# Fitting a two-helix minibinder to a DUF4139 domain-containing protein

The target is a DUF4139 domain-containing protein from Eubacteriales: MDYCELCFDRPQPLECRGLGKVRLDAVEGGRRLLGELEIRGPVRLHFVEVEAHRRTWFSGDRALYAVTVYNRSSLPMDRVVVSGGTSAFLEGSVRINGLSQPMEEPGVGVEIPGLDAGCEAVITWQEGLRAEEPLREEPVEVRYEYQFGGEQMDGKTQV

The starting binder has 64 residues: SYSDEEIQEMIEELYAEKQSVIRQIRAARKNPDLSEEEKEKIVKALIEEAQGIQDRILRLLQQL

Structure prediction before any mutation:
Amino acid sequence: MDYCELCFDRPQPLECRGLGKVRLDAVEGGRRLLGELEIRGPVRLHFVEVEAHRRTWFSGDRALYAVTVYNRSSLPMDRVVVSGGTSAFLEGSVRINGLSQPMEEPGVGVEIPGLDAGCEAVITWQEGLRAEEPLREEPVEVRYEYQFGGEQMDGKTQV
Amino acid sequence: SYSDEEIQEMIEELYAEKQSVIRQIRAARKNPDLSEEEKEKIVKALIEEAQGIQDRILRLLQQL
Repeated sequence: MDYCELCFDRPQPLECRGLGKVRLDAVEGGRRLLGELEIRGPVRLHFVEVEAHRRTWFSGDRALYAVTVYNRSSLPMDRVVVSGGTSAFLEGSVRINGLSQPMEEPGVGVEIPGLDAGCEAVITWQEGLRAEEPLREEPVEVRYEYQFGGEQMDGKTQV
Repeated sequence: SYSDEEIQEMIEELYAEKQSVIRQIRAARKNPDLSEEEKEKIVKALIEEAQGIQDRILRLLQQL
């Protein structure tokens, strides 16, 4: 059985004609690249979609941050790294799915060792608040890595 | 090429290095002799170092 697996970070149109033919029509460096691929047998398509949400709430002199990472892809993620936080970060406060990770630093990046297709993970940490200073929010970056066709691939998103 | 045992030893050493760098970050944040500008510069450089170590660990893990 022969098949071709494709992986996309974003939705893209894909046309199939006749007995599994795929027309390729792309522009690179001022050239138009034209091609036709004949596919015999089933085509298995994969998609990549990693979504993240950030939530902040306050308790006393602290802000609690929660970043939820959803792997909505058809592929597992080998590595997910959540980076963020400010100099107000309270050391030892990182949790992954409620489990304490005392040496993790959001500034360096909080690593999740894998995230299966259709699963989620929640990363939380705390920062100190001062009554006279407004909270400054820094972007939270989520990097994700996966394998396709024996090649390591990656992507990122911000919240 | 390295054996699985050698790769595991390399990972353990790199993890210890990463933890040492994180302790240095934390020490710099608490150092009263540093200005806020000096802290920012030192911490930024140390964060970049820790990120590099973290990436090296991942690459080794992919060889197991």

The binder's first helix lies against target loops carrying E91, M103 and E105. Its second helix crosses the target's loop residues G107 and V108 and reaches strands bearing R79 and Q152. All the structures and binding outcomes here are computed rather than measured.

## Helix 1 and the acidic loops

Problem: Binder Q19 grazes target M103, and binder I22 rests against target M103 and E105. Is the pair Q19E and I22V likely to harm binding?

Solution: No, it is likely neutral, and we keep the starting design. E19 settles against M103, while V22 reaches both of isoleucine's partners, suggesting that a smaller branched side chain can serve here.

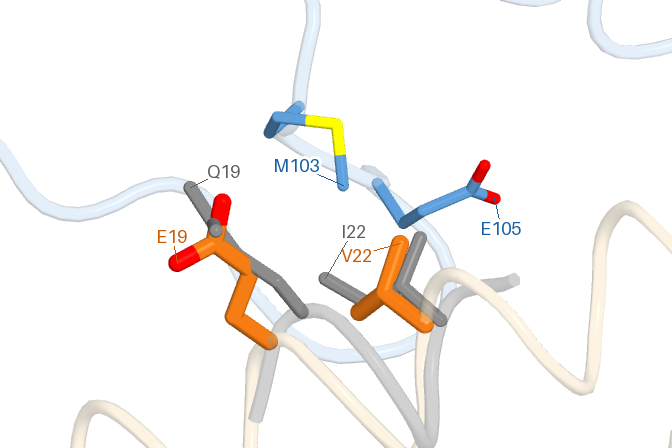
Q19E and I22V near target M103 and E105, with old side chains gray, new ones orange and target residues blue. Here and below, any dashes link polar atoms that lie close in one sampled model; only those that persist from model to model count as bonds in the text.

Problem: Binder R26 forms salt bridges with target E91 and E105 and a hydrogen bond to the backbone of target P102. Does R26W bind more tightly than the running best?

Solution: Yes, far more tightly by prediction, and it becomes the running best. Tryptophan lies against target F89, E91 and M103 and hydrogen bonds to E105, while binder R29 gains contact with target S87. The ring plausibly adds nonpolar contact while preserving a polar link to E105.

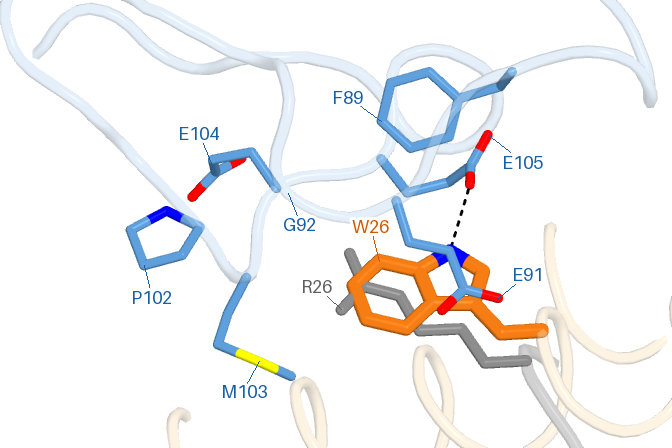
R26W among target F89, E91, P102, M103 and E105.

Problem: Binder K30 pairs its charge with target E91. How is binding affected by K30R?

Solution: Negatively, in the prediction, so lysine stays. Arginine makes the same salt bridge, and the contacts leave the drop unexplained.

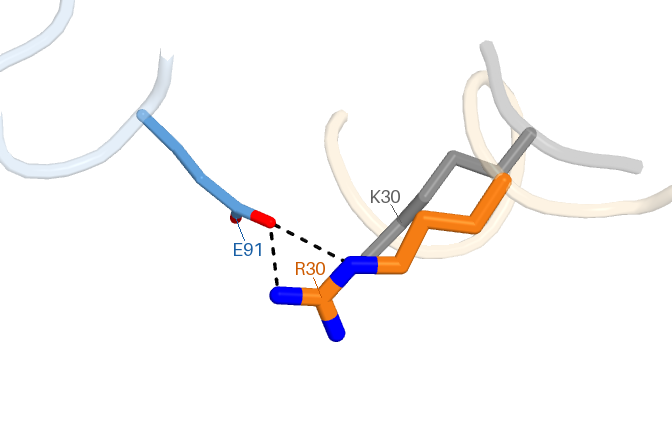
K30R beside target E91.

## The two ends of helix 2

Problem: Binder L58 leans on target R79, in a strand. Is L58W likely to be harmful?

Solution: No, it is likely very beneficial, and it joins W26 in the running best. W58 covers target D78 and R79 and hydrogen bonds to target E145. A broad ring with an NH donor probably suits this charged surface better than leucine does.

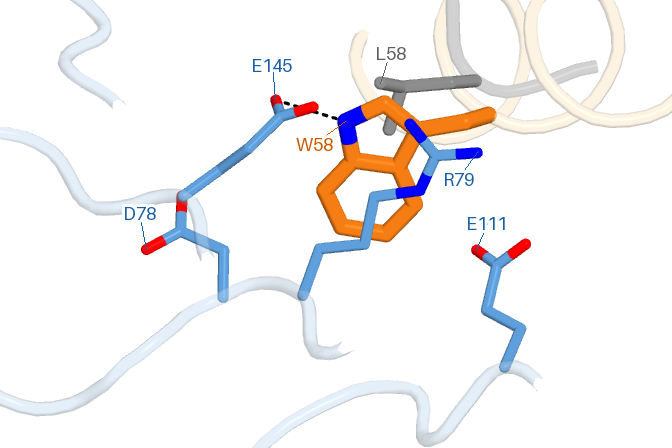
L58W with target D78, R79, E111 and E145.

Problem: Binder I47 sits against target G107 and V108. Does I47K bind more tightly than the running best?

Solution: No, it is predicted to bind far less tightly, and we keep isoleucine. No reliable binding arrangement emerges. A charged tip may be a poor match for this small nonpolar patch.

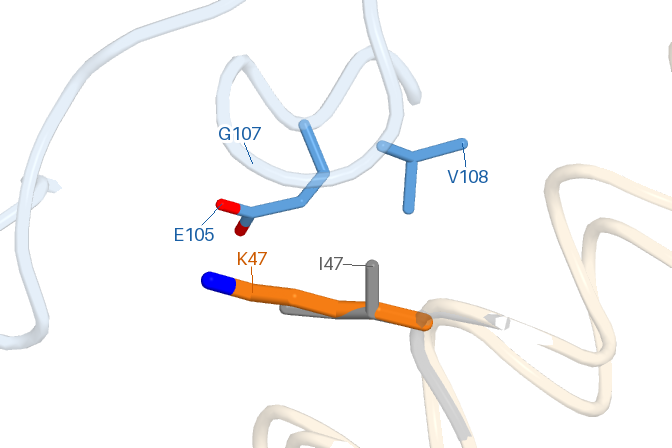
I47K laid onto the earlier pose, near target E105, G107 and V108.

## Charged side chains on helix 1

Problem: Binder R29 touches target S87 and forms a salt bridge with target E105. What does R29Q do to binding?

Solution: Predicted binding falls sharply, so R29 stays. The variant cannot be placed with confidence. Glutamine is shorter and uncharged, so losing the salt bridge is a likely cause.

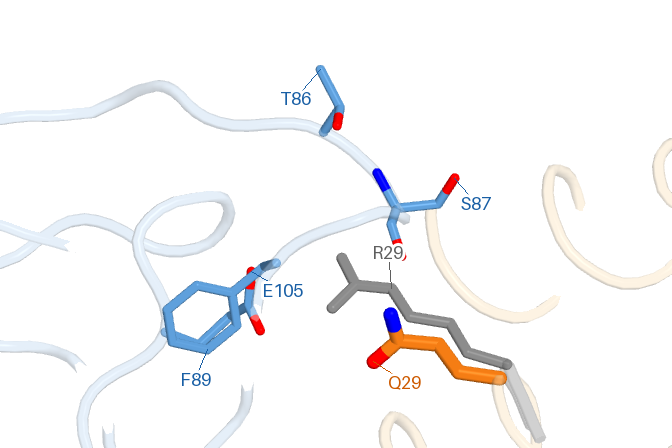
R29Q overlaid on the earlier pose, with target S87, F89 and E105.

Problem: In the running best, binder K18 and K30 form salt bridges with target E104 and E91, respectively. Are K18A and K30R together likely to hurt?

Solution: Yes, they are likely very harmful, and neither is kept. The binder adopts a different pose, with A18 against target V22 and R30 paired with target E28. Disturbing both charge pairs may unsettle the original placement, but K18A is not tested alone.

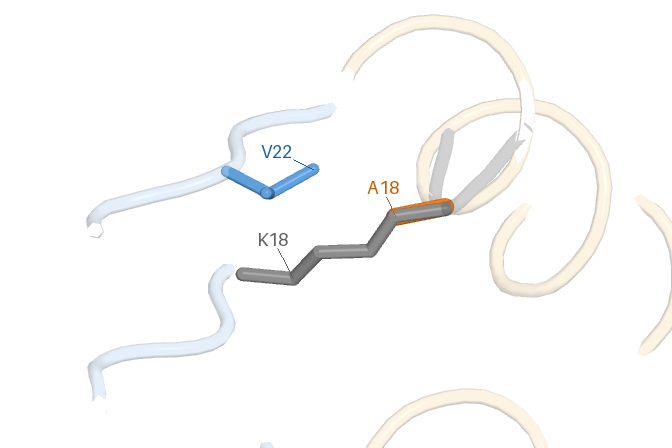
K18A beside target V22, with the old binder laid onto the new pose.

## Across both helices

Problem: Binder Q54, on helix 2, only brushes target R79, V81, E104, V108, G109 and E111. Does Q54I give tighter binding than the running best?

Solution: No, modelled binding is about as tight, and Q54 stays. I54 meets target V108, and binder Y15 and K18 engage target E111. However, binder I22 loses contact with target M103, Q51 its hydrogen bond to target V108, and D55 its salt bridge to target R79. The gains and losses may cancel.

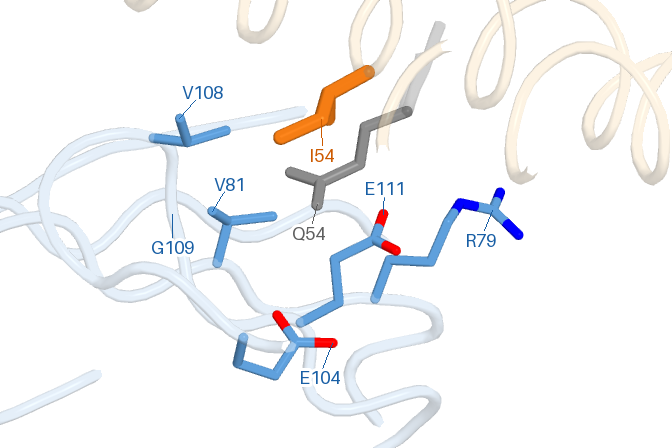
Q54I among target R79, V81, E104, V108, G109 and E111.

Problem: Binder W26 touches target F89, E91 and M103 and hydrogen bonds to E105. With W58 now present, how is binding affected by the reversal W26R?

Solution: By prediction it isn't, really, and W26 stays. Arginine touches E91 and restores its links to target P102 and E105, while binder K18 and R29 lose target E104 and S87, respectively. Tryptophan's earlier advantage seems to depend on the rest of the binder, though the contacts do not show why.

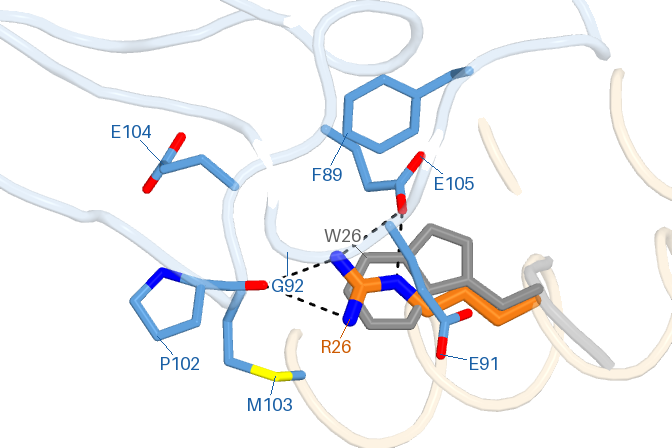
W26R with target F89, E91, P102, M103 and E105.

Problem: Binder R29 engages target S87 and E105, while binder W58 engages target D78, R79 and E145. Is combining R29Y and W58Y likely to be harmful?

Solution: Yes, a large loss is predicted, and we keep neither mutation. There is no dependable pose to inspect. Tyrosine cannot replace arginine's charge, but this round cannot divide the blame between the two changes.

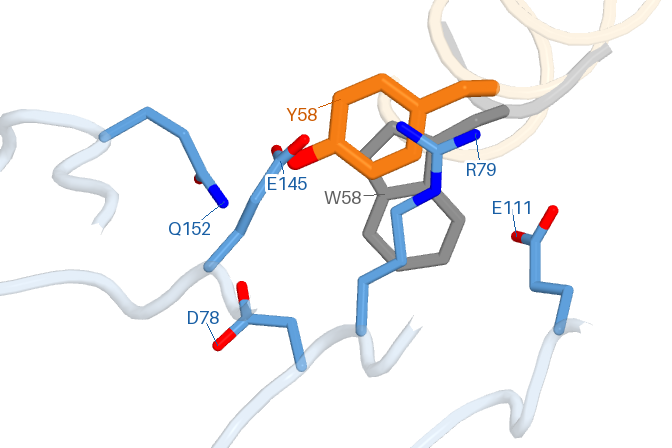
W58Y placed on the earlier pose, near target D78, R79 and E145.

## The loops around E91 and V108

Problem: Binder K30 supplies a salt bridge to target E91. Does K30Y bind more tightly than the running best?

Solution: No, far less tightly in the prediction, so K30 remains. The binder's placement becomes uncertain. Taken with K30R, this suggests that both lysine's charge and its slim shape matter.

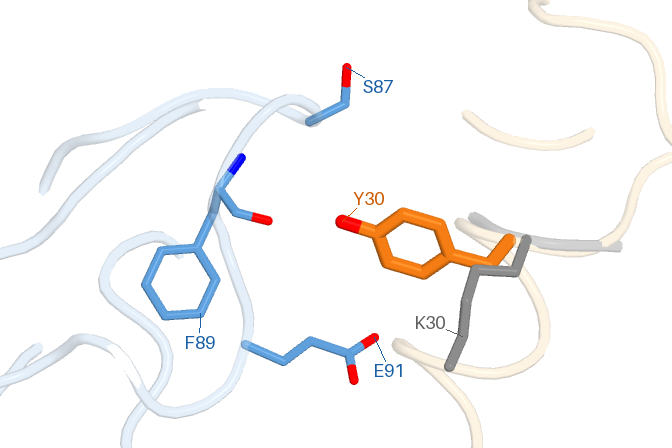
K30Y set onto the earlier pose, beside target S87, F89 and E91.

Problem: Binder W26 spans target F89, E91 and M103 and donates a hydrogen bond to E105. How does binding respond to W26M?

Solution: Very badly, according to the prediction, and W26 is retained. Methionine still touches E91 and M103 but gives up F89 and the hydrogen bond. Binder Q19 and R23 also lose M103, and K18 loses target E104, despite some new contacts on helix 2. Tryptophan and arginine both offer E105 a polar partner, which may be what methionine lacks.

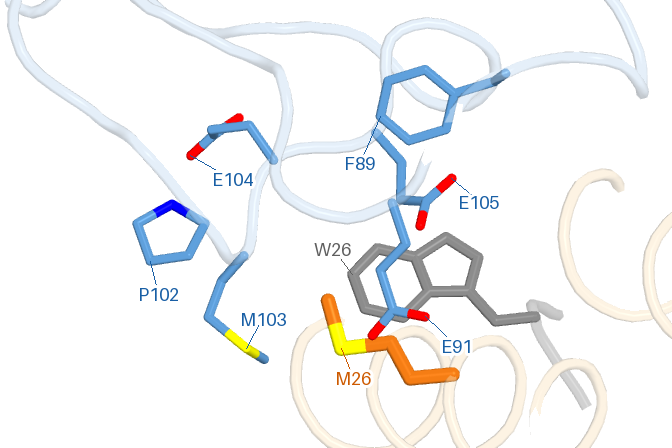
W26M among target F89, E91, M103 and E105.

Problem: Binder I47 covers target G107 and V108. Is trimming it with I47A likely to harm binding?

Solution: Yes, severe harm is expected, so I47 stays. No trustworthy pose is found. Alanine adds no charge, which suggests that nonpolar bulk itself matters here.

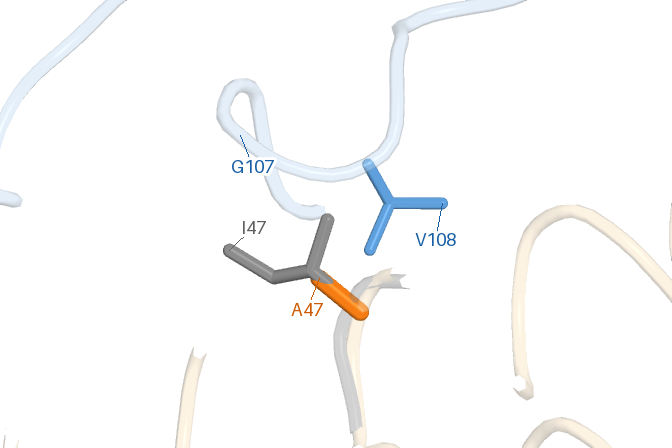
I47A laid onto the earlier pose, facing target G107 and V108.

Problem: Binder I25, on helix 1, makes only glancing contact with target E105 and V108. Does I25F hold the target more tightly than the running best does?

Solution: No, computed binding is much weaker, and the mutation is dropped. Without a reliable pose, we can only infer that the larger ring crowds the loop or disturbs the packing between the binder's helices.

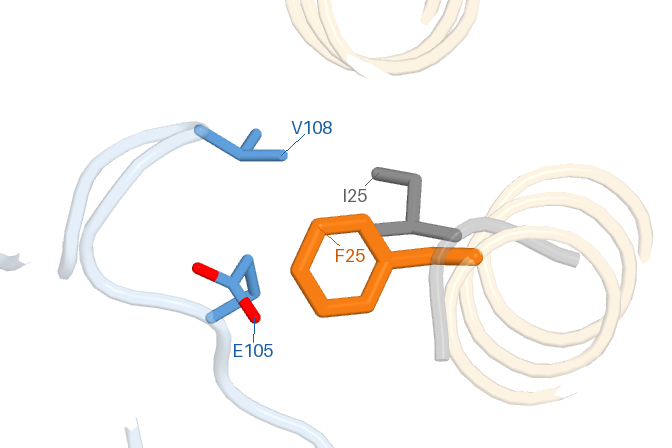
I25F overlaid on the earlier pose, near target E105 and V108.

Problem: Binder W26 meets target F89, E91, M103 and E105, and binder I47 meets target G107 and V108. How is binding affected by W26R with I47K?

Solution: It suffers heavily in the prediction, and neither mutation is kept. R26 contacts target E91, P102 and E105 as before, while K47 touches G107 but loses V108. Binder R23 and R29 also lose target M103 and S87, respectively. Tested singly on this running best, W26R is about neutral and I47K very harmful, so lysine is the likely culprit.

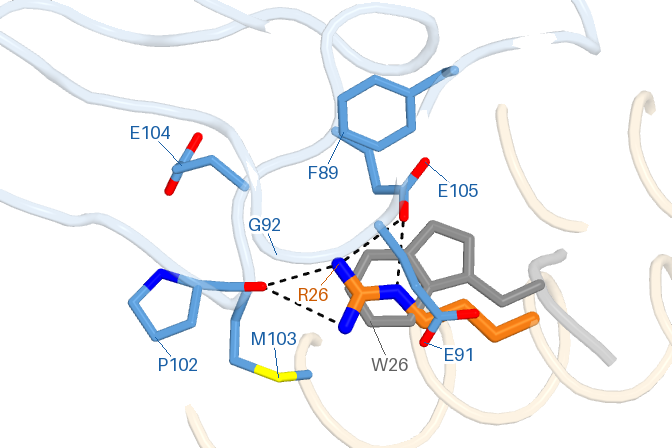
W26R beside target F89, E91, P102, M103 and E105.

## Helix 2 and the strands

Problem: Binder Q54 lightly touches a patch that includes target R79, V108 and E111. Binder R59 forms a salt bridge with target E145 but lies near the positive target R79. Are Q54S and R59H together likely to be harmful?

Solution: No, they are likely beneficial, and both enter the running best. S54 just brushes R79 and E111, H59 has no consistent target contact, and binder K18 loses its bridge to target E104. Less crowding or less charge repulsion could explain the gain, but neither mutation can be credited alone.

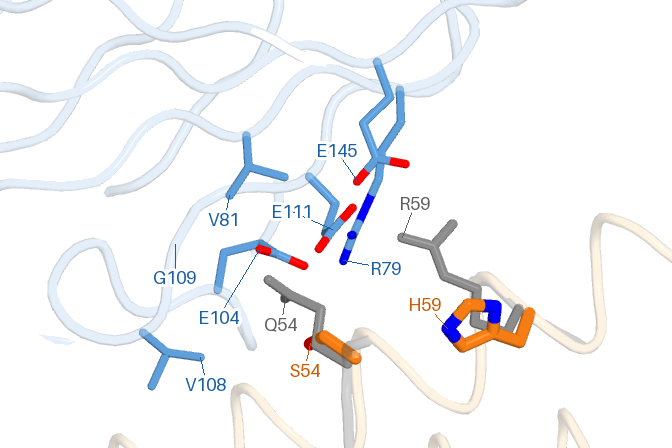
Q54S and R59H with target R79, V108, E111 and E145.

## The loop from E105 to V108

Problem: Binder R29 contacts target S87 and E105, and binder I47 rests on target G107 and V108. Does a variant with R29I and I47V bind more tightly than the running best?

Solution: No, it is predicted to bind far less tightly and is set aside. Its position on the target is unresolved. The lost charge at 29, the reduced bulk at 47, or both may be responsible.

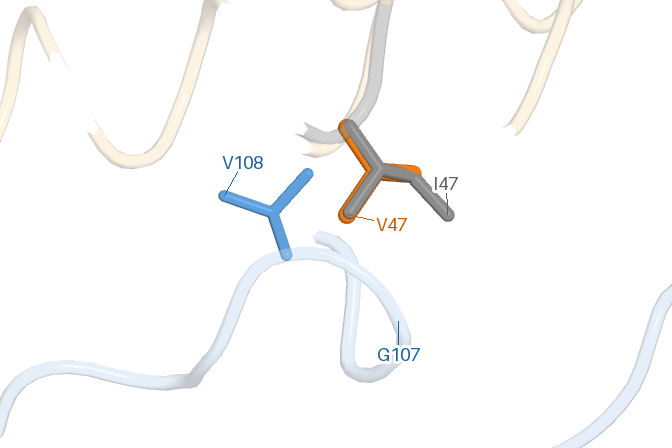
I47V placed on the earlier pose, beside target G107 and V108.

## The whole interface

The best design overall carries R26W, Q54S, L58W and R59H. It has a confidently modelled interface and is predicted to bind far better than the start.

Its sequence is: SYSDEEIQEMIEELYAEKQSVIRQIWAARKNPDLSEEEKEKIVKALIEEAQGISDRIWHLLQQL

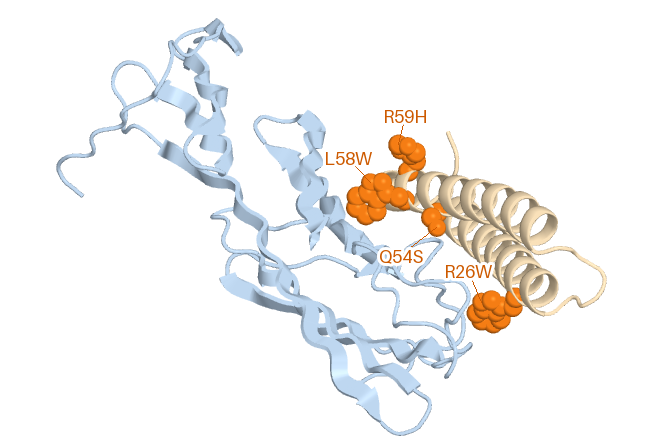
The final complex, with the target pale blue, the binder pale orange and side chains that differ from the start as orange spheres.

On binder helix 1, the predictions favor positive charges facing the acidic loops: arginine at 29 for target E105, and lysine in particular at 30 for target E91. At 26 they favor a large side chain with a polar link to E105. Tryptophan also reaches target F89 and M103, although arginine does about as well once W58 is present.

On helix 2, they favor isoleucine at 47 against target G107 and V108, and tryptophan at 58 against target D78, R79 and E145. Between these, binder A50 and Q51 contact target V108, and binder D55 pairs with target R79 and R143, though none of the three is varied here. Serine at 54 and histidine at 59 are favored as a pair.

The predictions disfavor removing the charge at binder position 29 or 30, putting methionine at 26 or phenylalanine at 25, and placing a small or positively charged side chain at 47.